# Building a binder against the YcgL domain-containing protein M911_01360

The target is the YcgL domain-containing protein M911_01360 from Gammaproteobacteria. Every structure and every effect on binding described here is computed, read from a structure prediction model's view of the interface, and none is measured.

Target sequence: MQCYVYRSSRRQDTYVYLPAKDDFSNIPQALLNVFGTPEFALEFVLSPDRRLAREDPSQVLANLKNQGFHLQMPPENDRPA

Starting binder, an antibody Fv with each chain numbered sequentially from its first residue: VH: EVQLVESGGGLVQPGGSLRLSCAASGFTITNYLMHWVRQAPGKGLEWVGLIYPSSGLTIYDPKFQDRATISADNSKNTAYLQMNSLRAEDTAVYYCARWVKRRLLYWGQGTLVTVSS VL: DIQMTQSPSSLSASVGDRVTITCRASRDIKKHLNWYQQKPGKAPKVLIYYADKLQEGVPSRFSGSGSGTDYTLTISSLQPEDFATYYCLQPWGNSLTFGQGTKVEIK

A model of the two together, with the target as the first chain:
Amino acid sequence: MQCYVYRSSRRQDTYVYLPAKDDFSNIPQALLNVFGTPEFALEFVLSPDRRLAREDPSQVLANLKNQGFHLQMPPENDRPA
Amino acid sequence: EVQLVESGGGLVQPGGSLRLSCAASGFTITNYLMHWVRQAPGKGLEWVGLIYPSSGLTIYDPKFQDRATISADNSKNTAYLQMNSLRAEDTAVYYCARWVKRRLLYWGQGTLVTVSS
Amino acid sequence: DIQMTQSPSSLSASVGDRVTITCRASRDIKKHLNWYQQKPGKAPKVLIYYADKLQEGVPSRFSGSGSGTDYTLTISSLQPEDFATYYCLQPWGNSLTFGQGTKVEIK
């Protein structure tokens, strides 16, 4: 599955993964406003065997299929309240 | 099968507090947007807010910002809504719901909160 | 924030009737408009999302249309199980907001 990754302009180490480039329509606008302007970072082919630094590839695949996005945020102790 | 079950409703006096639970089964809440929506008896639906349990990120309707706290316990697969300084107009059925793509698709059965002296 | 005005507030109809319900947003919501059905004592159920997309498992007699600020839910031939209250929802603003609801009753 092709995957498109966008960096948050407002929050450090915060990314959203999409199954279609530039298609943010599956995300509530309130969340997008907190995320800020998305900055395209990279695209890649995601499979269950693809290693990711912080994320479980099977969970990302499931979220892309079921939600149409996957939100990656820093560990709770590192993010603003 | 995706299922959401709210609990913790009941009778509360004005000025009081309560914490509602939304126990989820058939999925892990960690990476899903979980919403709270309420409905006063005989009235329409009103959005309270959401949580992204993986991060604890919360977003509220401004009218609840000062009095509501949404949280989650991923180990219990449960989301929570804490309401403080309750008033009669807070009497409602409170629903939790899971966002799927462009809509609130999965809903619980709701739990009734009655604020009365 | 975005105010949703739903009309009518109620209507009476017979089985087989064509029913239309409208929602108007206070500003352009870019087709981010969903329709929900709610029966007494039950949670809402989504019928239509993104103005005109039919939720899986929902009968094809339900349809949605509209753009900008004006949106319509249509039931082409009302069935006994369609007597319920209907709500629109916009998830485009800083908050999610619902219309006031339309109660569809048996004539």
């Amino acid at each position: 599955m092709q995957c498109y990754v966008y960096r948050s302009s407002r929050r450090q180490d915060t990314y959203v993964y999409l199954p279609a480039k530039d298609d943010f329509s599956n995300i509530p606008q309130a969340l997008l406003n907190v995320f800020g302007t998305p900055e395209f970072a990279l695209e890649f082919v995601l499979s269950p065997d693809r290693r990711l630094a912080r994320e479980d590839p099977s969970q990302v695949l499931a979220n892309l299929k079921n939600q149409g996005f996957h939100l990656q945020m820093p560990p709770e102790n590192d993010r603003p309240a | 099968e995706v299922q959401l079950v709210e609990s913790g409703g009941g009778l509360v006096q004005p000025g009081g507090s309560l914490r509602l639970s939304c126990a989820a089964s058939g999925f892990t809440i960690t990476n899903y947007l979980m919403h709270w929506v309420r409905q006063a008896p005989g009235k329409g639906l009103e959005w309270v807010g959401l949580i992204y349990p993986s991060s604890g990120l919360t977003i509220y309707d401004p009218k609840f910002q000062d009095r509501a706290t949404i949280s989650a316990d991923n180990s219990k697969n449960t989301a929570y809504l804490q309401m403080n300084s309750l008033r009669a107009e807070d009497t409602a059925v409170y629903y939790c719901a899971r966002w799927v793509k462009r809509r609130l698709l999965y809903w619980g059965q709701g739990t009734l909160v009655t604020v009365s002296s | 924030d975005i105010q949703m005005t739903q009309s009518p507030s109620s209507l009476s109809a017979s089985v087989g009737d064509r029913v239309t319900i409208t929602c108007r947003a206070s500003r352009d919501i870019k087709k981010h408009l969903n329709w929900y059905q709610q029966k007494p004592g039950k949670a809402p159920k989504v019928l239509i999302y993104y103005a005109d997309k039919l939720q899986e498992g929902v009968p094809s007699r339900f349809s949605g249309s509209g753009s900008g600020t004006d949106y319509t839910l249509t039931i082409s031939s009302l069935q006994p199980e369609d007597f319920a209250t209907y709500y629109c929802l916009q998830p485009w603003g800083n908050s999610l907001t619902f219309g006031q609801g339309t109660k569809v009753e048996i004539k």

## CDR-H1 beside the target's Q67

The first candidate makes two changes in VH, Y32W + R102N. Set against the starting design, its predicted binding is indistinguishable. Y32 sits in CDR-H1 and only grazes the target's helix residues N63, N66 and Q67, while the tryptophan lies firmly against N66 and Q67. R102, in CDR-H3, hydrogen-bonds to S25 and N26 in a target loop and rests on both, and the shorter asparagine keeps only slight contact with them. A gain at one site may be offsetting a loss at the other, but the pair cannot show that. The starting design remains the running best.

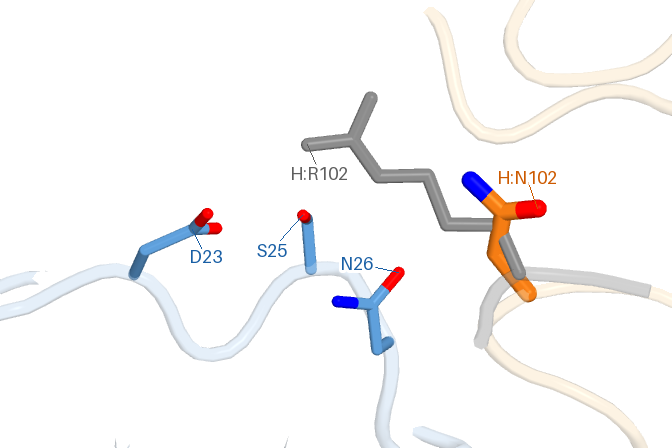
VH R102N, with the old side chain in gray, the new one in orange and the target's D23, S25 and N26 in blue. The close-ups each come from a single predicted structure, whose polar contacts are dashed; the text follows the consensus of the predictions, so the two can differ.

Next comes VH N31L + VL G93I, tried on the starting design. This candidate is likely to bind the target far less avidly than the running best. N31 is the CDR-H1 neighbor of Y32, and its backbone hydrogen-bonds to the target's Q67. G93, in CDR-L3, lies lightly against Q29 and A30 at the start of a target helix. With both changes in place the model no longer settles on a reliable placement, so there are no new contacts to compare. One plausible reason is bulk: isoleucine puts a branched side chain where glycine has none. N31L could equally be at fault, and the running best stays as it was.

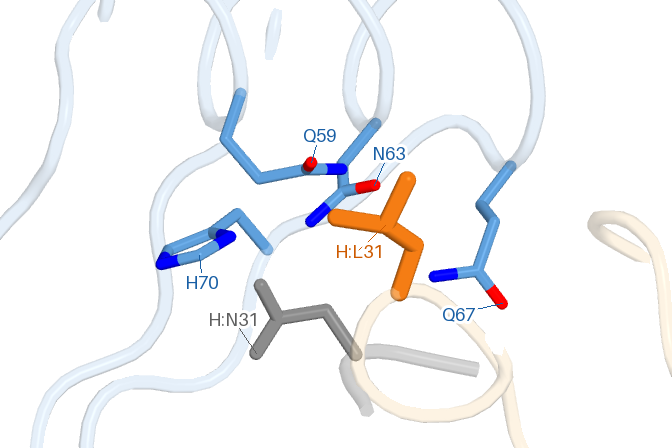
VH N31L laid onto the earlier design's pose, with the target's Q59, N63, Q67 and H70.

The next candidate returns to VH position 32 with a single change, Y32V. From what the model says, it likely enhances binding, by a clear margin. The contacts do not explain this well. Valine is smaller than tyrosine and gives up the light touches on N63 and N66, leaving only a slight one on Q67. Elsewhere, the backbone of VH S55 gains a hydrogen bond with the backbone of the target's E76, some way from the change itself. Y32V is carried forward, and every later candidate is built on it.

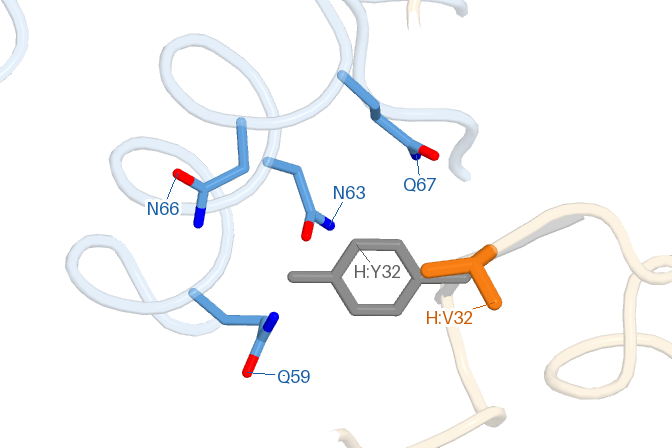
VH Y32V, with the target's Q59, N63, N66 and Q67.

## CDR-H3 along N26 and Q67

Two neighbors in CDR-H3 change together in VH K101D + R102T. This candidate shows much poorer predicted binding. In the running best, K101 lies against the target's N26, N66 and Q67 and its side chain hydrogen-bonds to the backbone of K65, while R102 holds S25 and N26. The changed design has no dependable placement on the target. Both new side chains are shorter, and aspartate also reverses the lysine's charge, so the old reach is probably lost. Which change does more harm is unknown, and neither is kept.

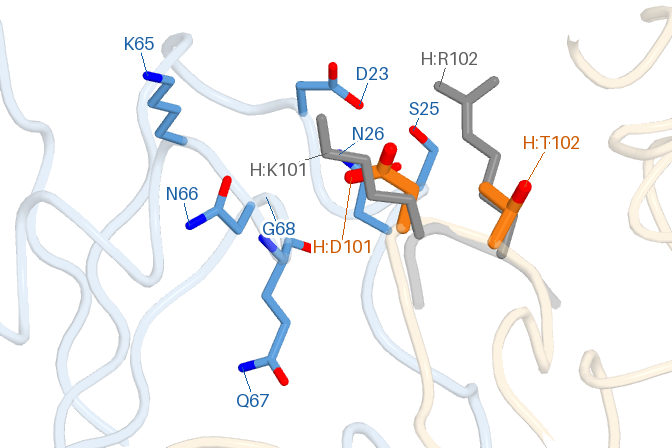
VH K101D and R102T, with the target's D23, S25, N26, K65, N66, Q67 and G68.

VH R102I tests the second of those positions alone. Here is the call: predicted binding is down. The arginine's hydrogen bonds to the target's S25 and N26 disappear, and the isoleucine keeps only its packing against N26. This corner of the target is polar, and a purely greasy side chain likely cannot replace those bonds. The arginine stays.

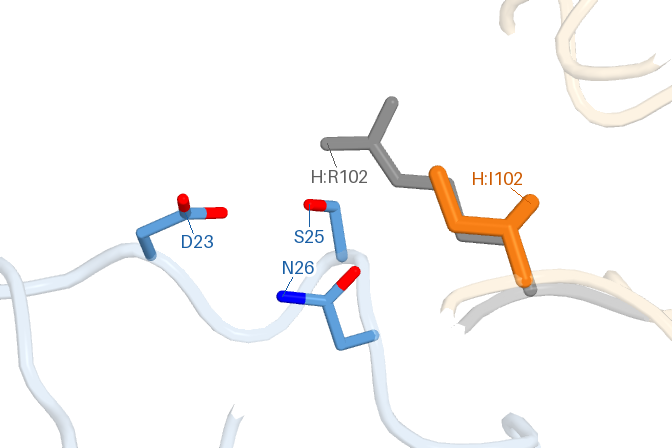
VH R102I, with the target's D23, S25 and N26.

The next candidate carries VH V100F + K101Q. Its predicted affinity stands below that of the running best. V100 grazes the target's N66, and the larger phenylalanine does no more than that. At 101, glutamine still packs on N26 and Q67 but loses its contact with N66 and the hydrogen bond to K65's backbone. VH R102 also loses its bond to N26, while N31 gains one to Q59. Glutamine is shorter than lysine and uncharged, which may account for part of the loss, though the two changes are not separated. The running best is unchanged.

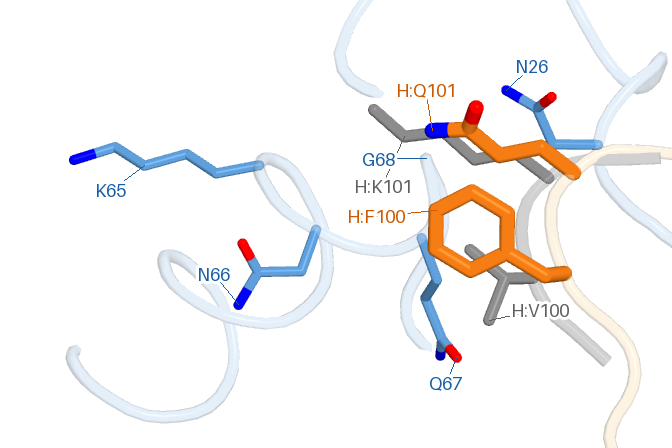
VH V100F and K101Q, with the target's N26, K65, N66, Q67 and G68.

## CDR-H2 and CDR-L3 around V34, M73 and Q29

VH L57V + VL G93L joins a CDR-H2 change to one in CDR-L3. Against the running best, its predicted binding is found to be far inferior. L57 packs on the target's V34, in a helix, and M73, in a loop, while VL G93 brushes Q29 and A30. Again no trustworthy placement emerges. Leucine at 93 adds bulk at a tight spot, which may be the trouble, but this pair alone cannot say. Neither change is carried forward.

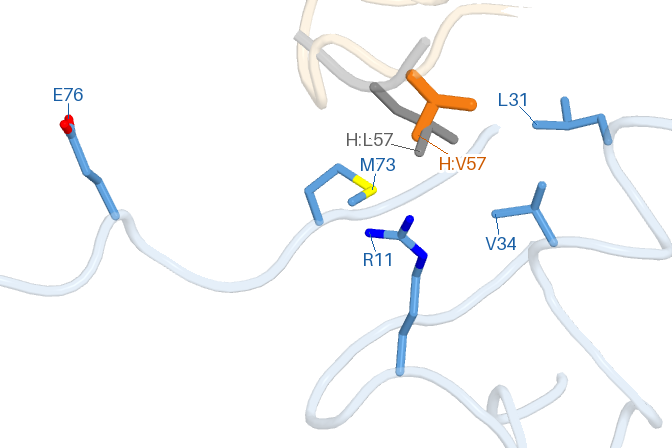
VH L57V, with the target's R11, L31, V34, M73 and E76.

The same CDR-H2 change returns with a different partner in VH L57V + VL W92S. This candidate is likely to bind the target less avidly than the running best, though the drop is smaller than with G93L. Here the pose holds. V57 still packs on M73 but no longer on V34, and S92 only skims Q29, where the tryptophan rests squarely. Both new side chains are smaller and probably cover less of the target. The running best keeps L57 and W92.

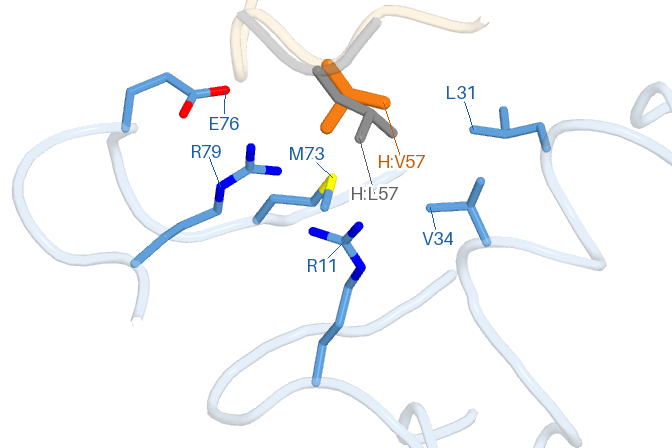
VH L57V, with the target's R11, L31, V34, M73, E76 and R79.

## L71 and N26, a strand and a loop

VH Y52R + R102Y changes CDR-H2 and CDR-H3 at once. From what the model says, the pair likely diminishes binding severely. Y52 packs on the target's strand residue L71 and its side chain hydrogen-bonds to that residue's backbone. R102 again serves S25 and N26. The model finds no reliable placement for the new pair. A charged arginine is probably a poor match for greasy L71, but R102Y may share the blame. Both positions revert.

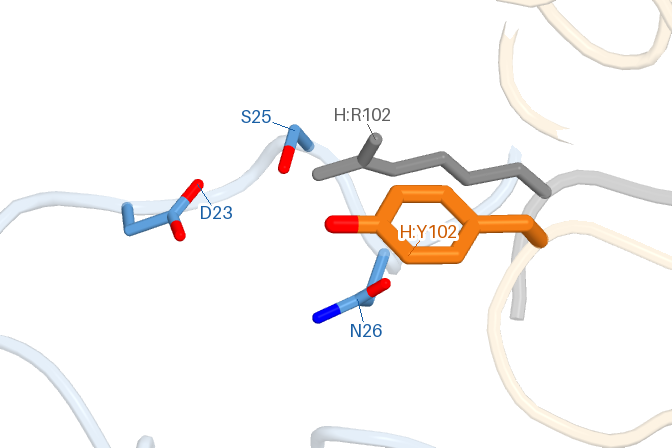
VH R102Y, with the target's D23, S25 and N26.

VH W99F is a single change in CDR-H3. The variant shows much poorer predicted binding. W99 packs on the target's P28, and its side chain hydrogen-bonds to the backbone of N26. Phenylalanine is aromatic too, but it is smaller and has no group to make that bond, which likely explains why the pose falls apart. The tryptophan stays.

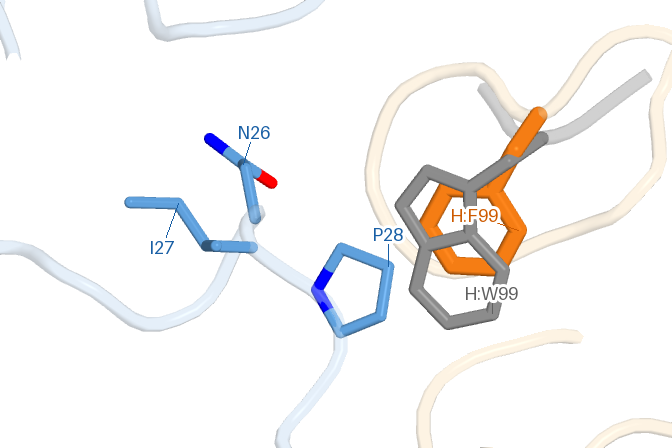
VH W99F, with the target's N26, I27 and P28.

VH Y52F + VL N94D pairs CDR-H2 with CDR-L3. Here is the call: predicted binding is up, and by a wide margin. F52 gives up the tyrosine's hydrogen bond to L71's backbone but packs on both L71 and M73. In VL, D94 keeps the hydrogen bond that N94 makes to the target's N33. VH V32 now packs properly on Q67, while K101 loses its bond to K65's backbone, so that bond is evidently not essential in the model. A less polar ring probably suits L71 and M73, but the credit cannot be divided. Both changes join the running best.

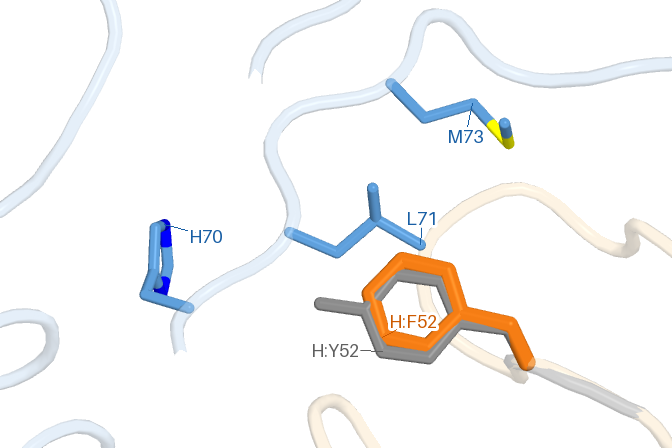
VH Y52F, with the target's H70, L71 and M73.

## The S25 corner, CDR-H3 and CDR-L1

VH R102K + VL H32R replaces two side chains near the target's S25. Predicted affinity stands above that of the running best, by a clear margin. R102 is now bonded to S25 alone, and K102 hydrogen-bonds to both S25 and N26 while still packing on them. VL H32, in CDR-L1, packs on S25, whereas R32 only touches it lightly. Lysine keeps the positive charge and polar reach of arginine, which probably helps at 102. The share owed to H32R is unknown. Both changes are carried forward.

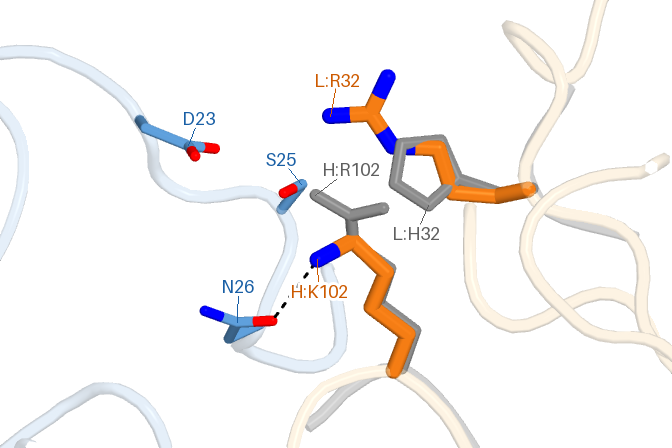
VH R102K and VL H32R, with the target's D23, S25 and N26.

VH S55T + K102D follows. Set against the running best, its predicted binding is far inferior. T55 still packs on the target's M73 but loses the backbone hydrogen bond with E76. D102 touches only S25 and makes no hydrogen bond. VL R32 now bonds to S25's backbone and N31's backbone to Q67, yet F52 loses M73, and R98 and W99 lose their bonds to Q67. Aspartate is shorter than lysine and opposite in charge, a likely part of the problem, though S55T may contribute. Neither is kept.

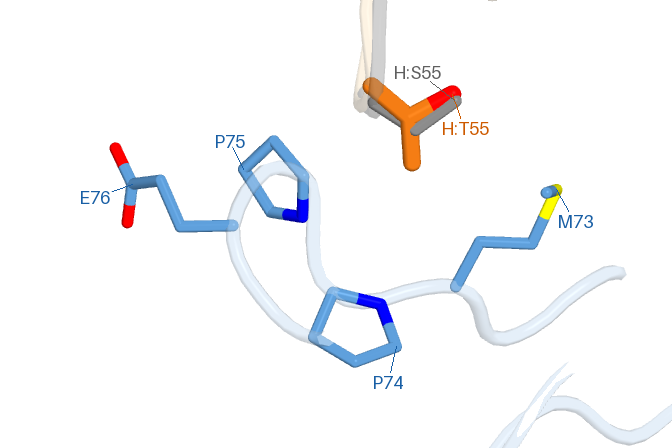
VH S55T, with the target's M73, P74, P75 and E76.

## CDR-H2 on the helix, CDR-H1 on Q67

VH S55F + I59R puts two larger side chains into CDR-H2. This candidate is likely to bind the target far less avidly than the running best. S55 packs on M73 and shares a backbone bond with E76, and I59 packs on the target's helix residues A30, L31 and V34. No dependable pose survives the changes. Arginine probably brings unwelcome charge to that greasy patch, but the bulk of F55 could also be responsible. The running best is unchanged.

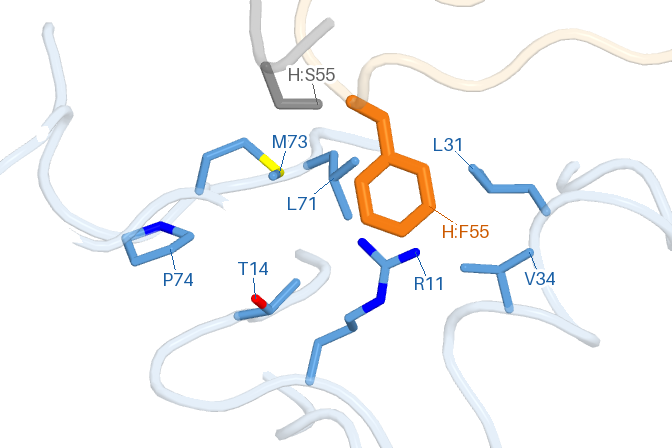
VH S55F, with the target's R11, T14, L31, V34, L71, M73 and P74.

VH V32L revisits CDR-H1 alone. From what the model says, it likely has no effect on binding. L32 packs on the target's Q67 just as V32 does. Nearby, K101 gains packing on N66 and loses a backbone-to-backbone hydrogen bond with Q67. The two side chains are both nonpolar and close in size, so the match is unsurprising. V32 stays.

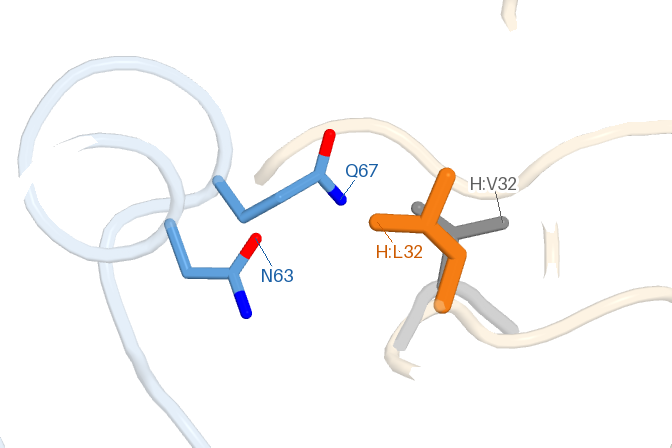
VH V32L, with the target's N63 and Q67.

## The whole interface

The overall best is the candidate that added VH R102K + VL H32R. It also carries VH Y32V, VH Y52F and VL N94D, and its predicted binding is far better than the starting design's.

Final design: VH: EVQLVESGGGLVQPGGSLRLSCAASGFTITNVLMHWVRQAPGKGLEWVGLIFPSSGLTIYDPKFQDRATISADNSKNTAYLQMNSLRAEDTAVYYCARWVKKRLLYWGQGTLVTVSS VL: DIQMTQSPSSLSASVGDRVTITCRASRDIKKRLNWYQQKPGKAPKVLIYYADKLQEGVPSRFSGSGSGTDYTLTISSLQPEDFATYYCLQPWGDSLTFGQGTKVEIK

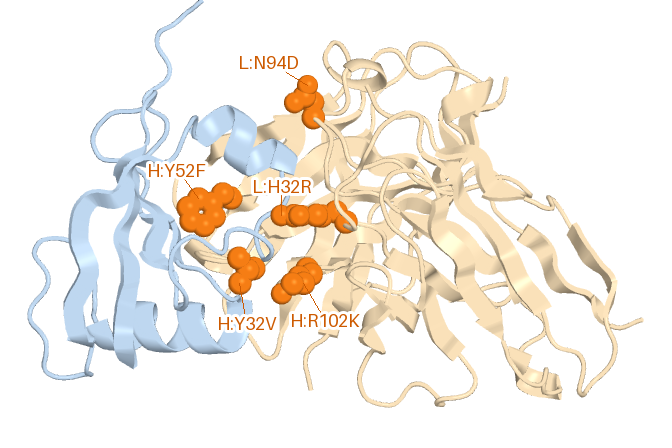
The whole final complex, with the target in pale blue, the binder in pale orange and the side chains that differ from the start as orange spheres.

## What this target wants from a binder

The predictions favor a greasy CDR-H2 surface against the target's L31, V34, L71 and M73. That means an aromatic at VH 52, with phenylalanine in the best design, leucine at 57 and isoleucine at 59. Arginine at 52 or 59 appears only in pairs that fare far worse, so it is best avoided, with some doubt. Serine at 55 is also the safer choice, since threonine and phenylalanine there both belong to failing pairs.

In CDR-H3, W99 is the clearest requirement: even phenylalanine, tested alone, costs a great deal. Position 102 favors a long, positively charged side chain that can hydrogen-bond to S25 and N26. Isoleucine alone is worse, and threonine, tyrosine and aspartate all sit in much weaker pairs. Asparagine breaks even, but only alongside Y32W. Lysine at 101 also looks worth keeping, as the pairs with aspartate or glutamine both lose ground.

At VH 32, a small nonpolar residue is favored next to Q67, with valine and leucine level. In VL, the model favors tryptophan at 92 against Q29, glycine at 93 where space seems short, and a hydrogen-bonding side chain at 94 for N33. The warnings about 92 and 93 come from paired changes, so they are worth testing one at a time.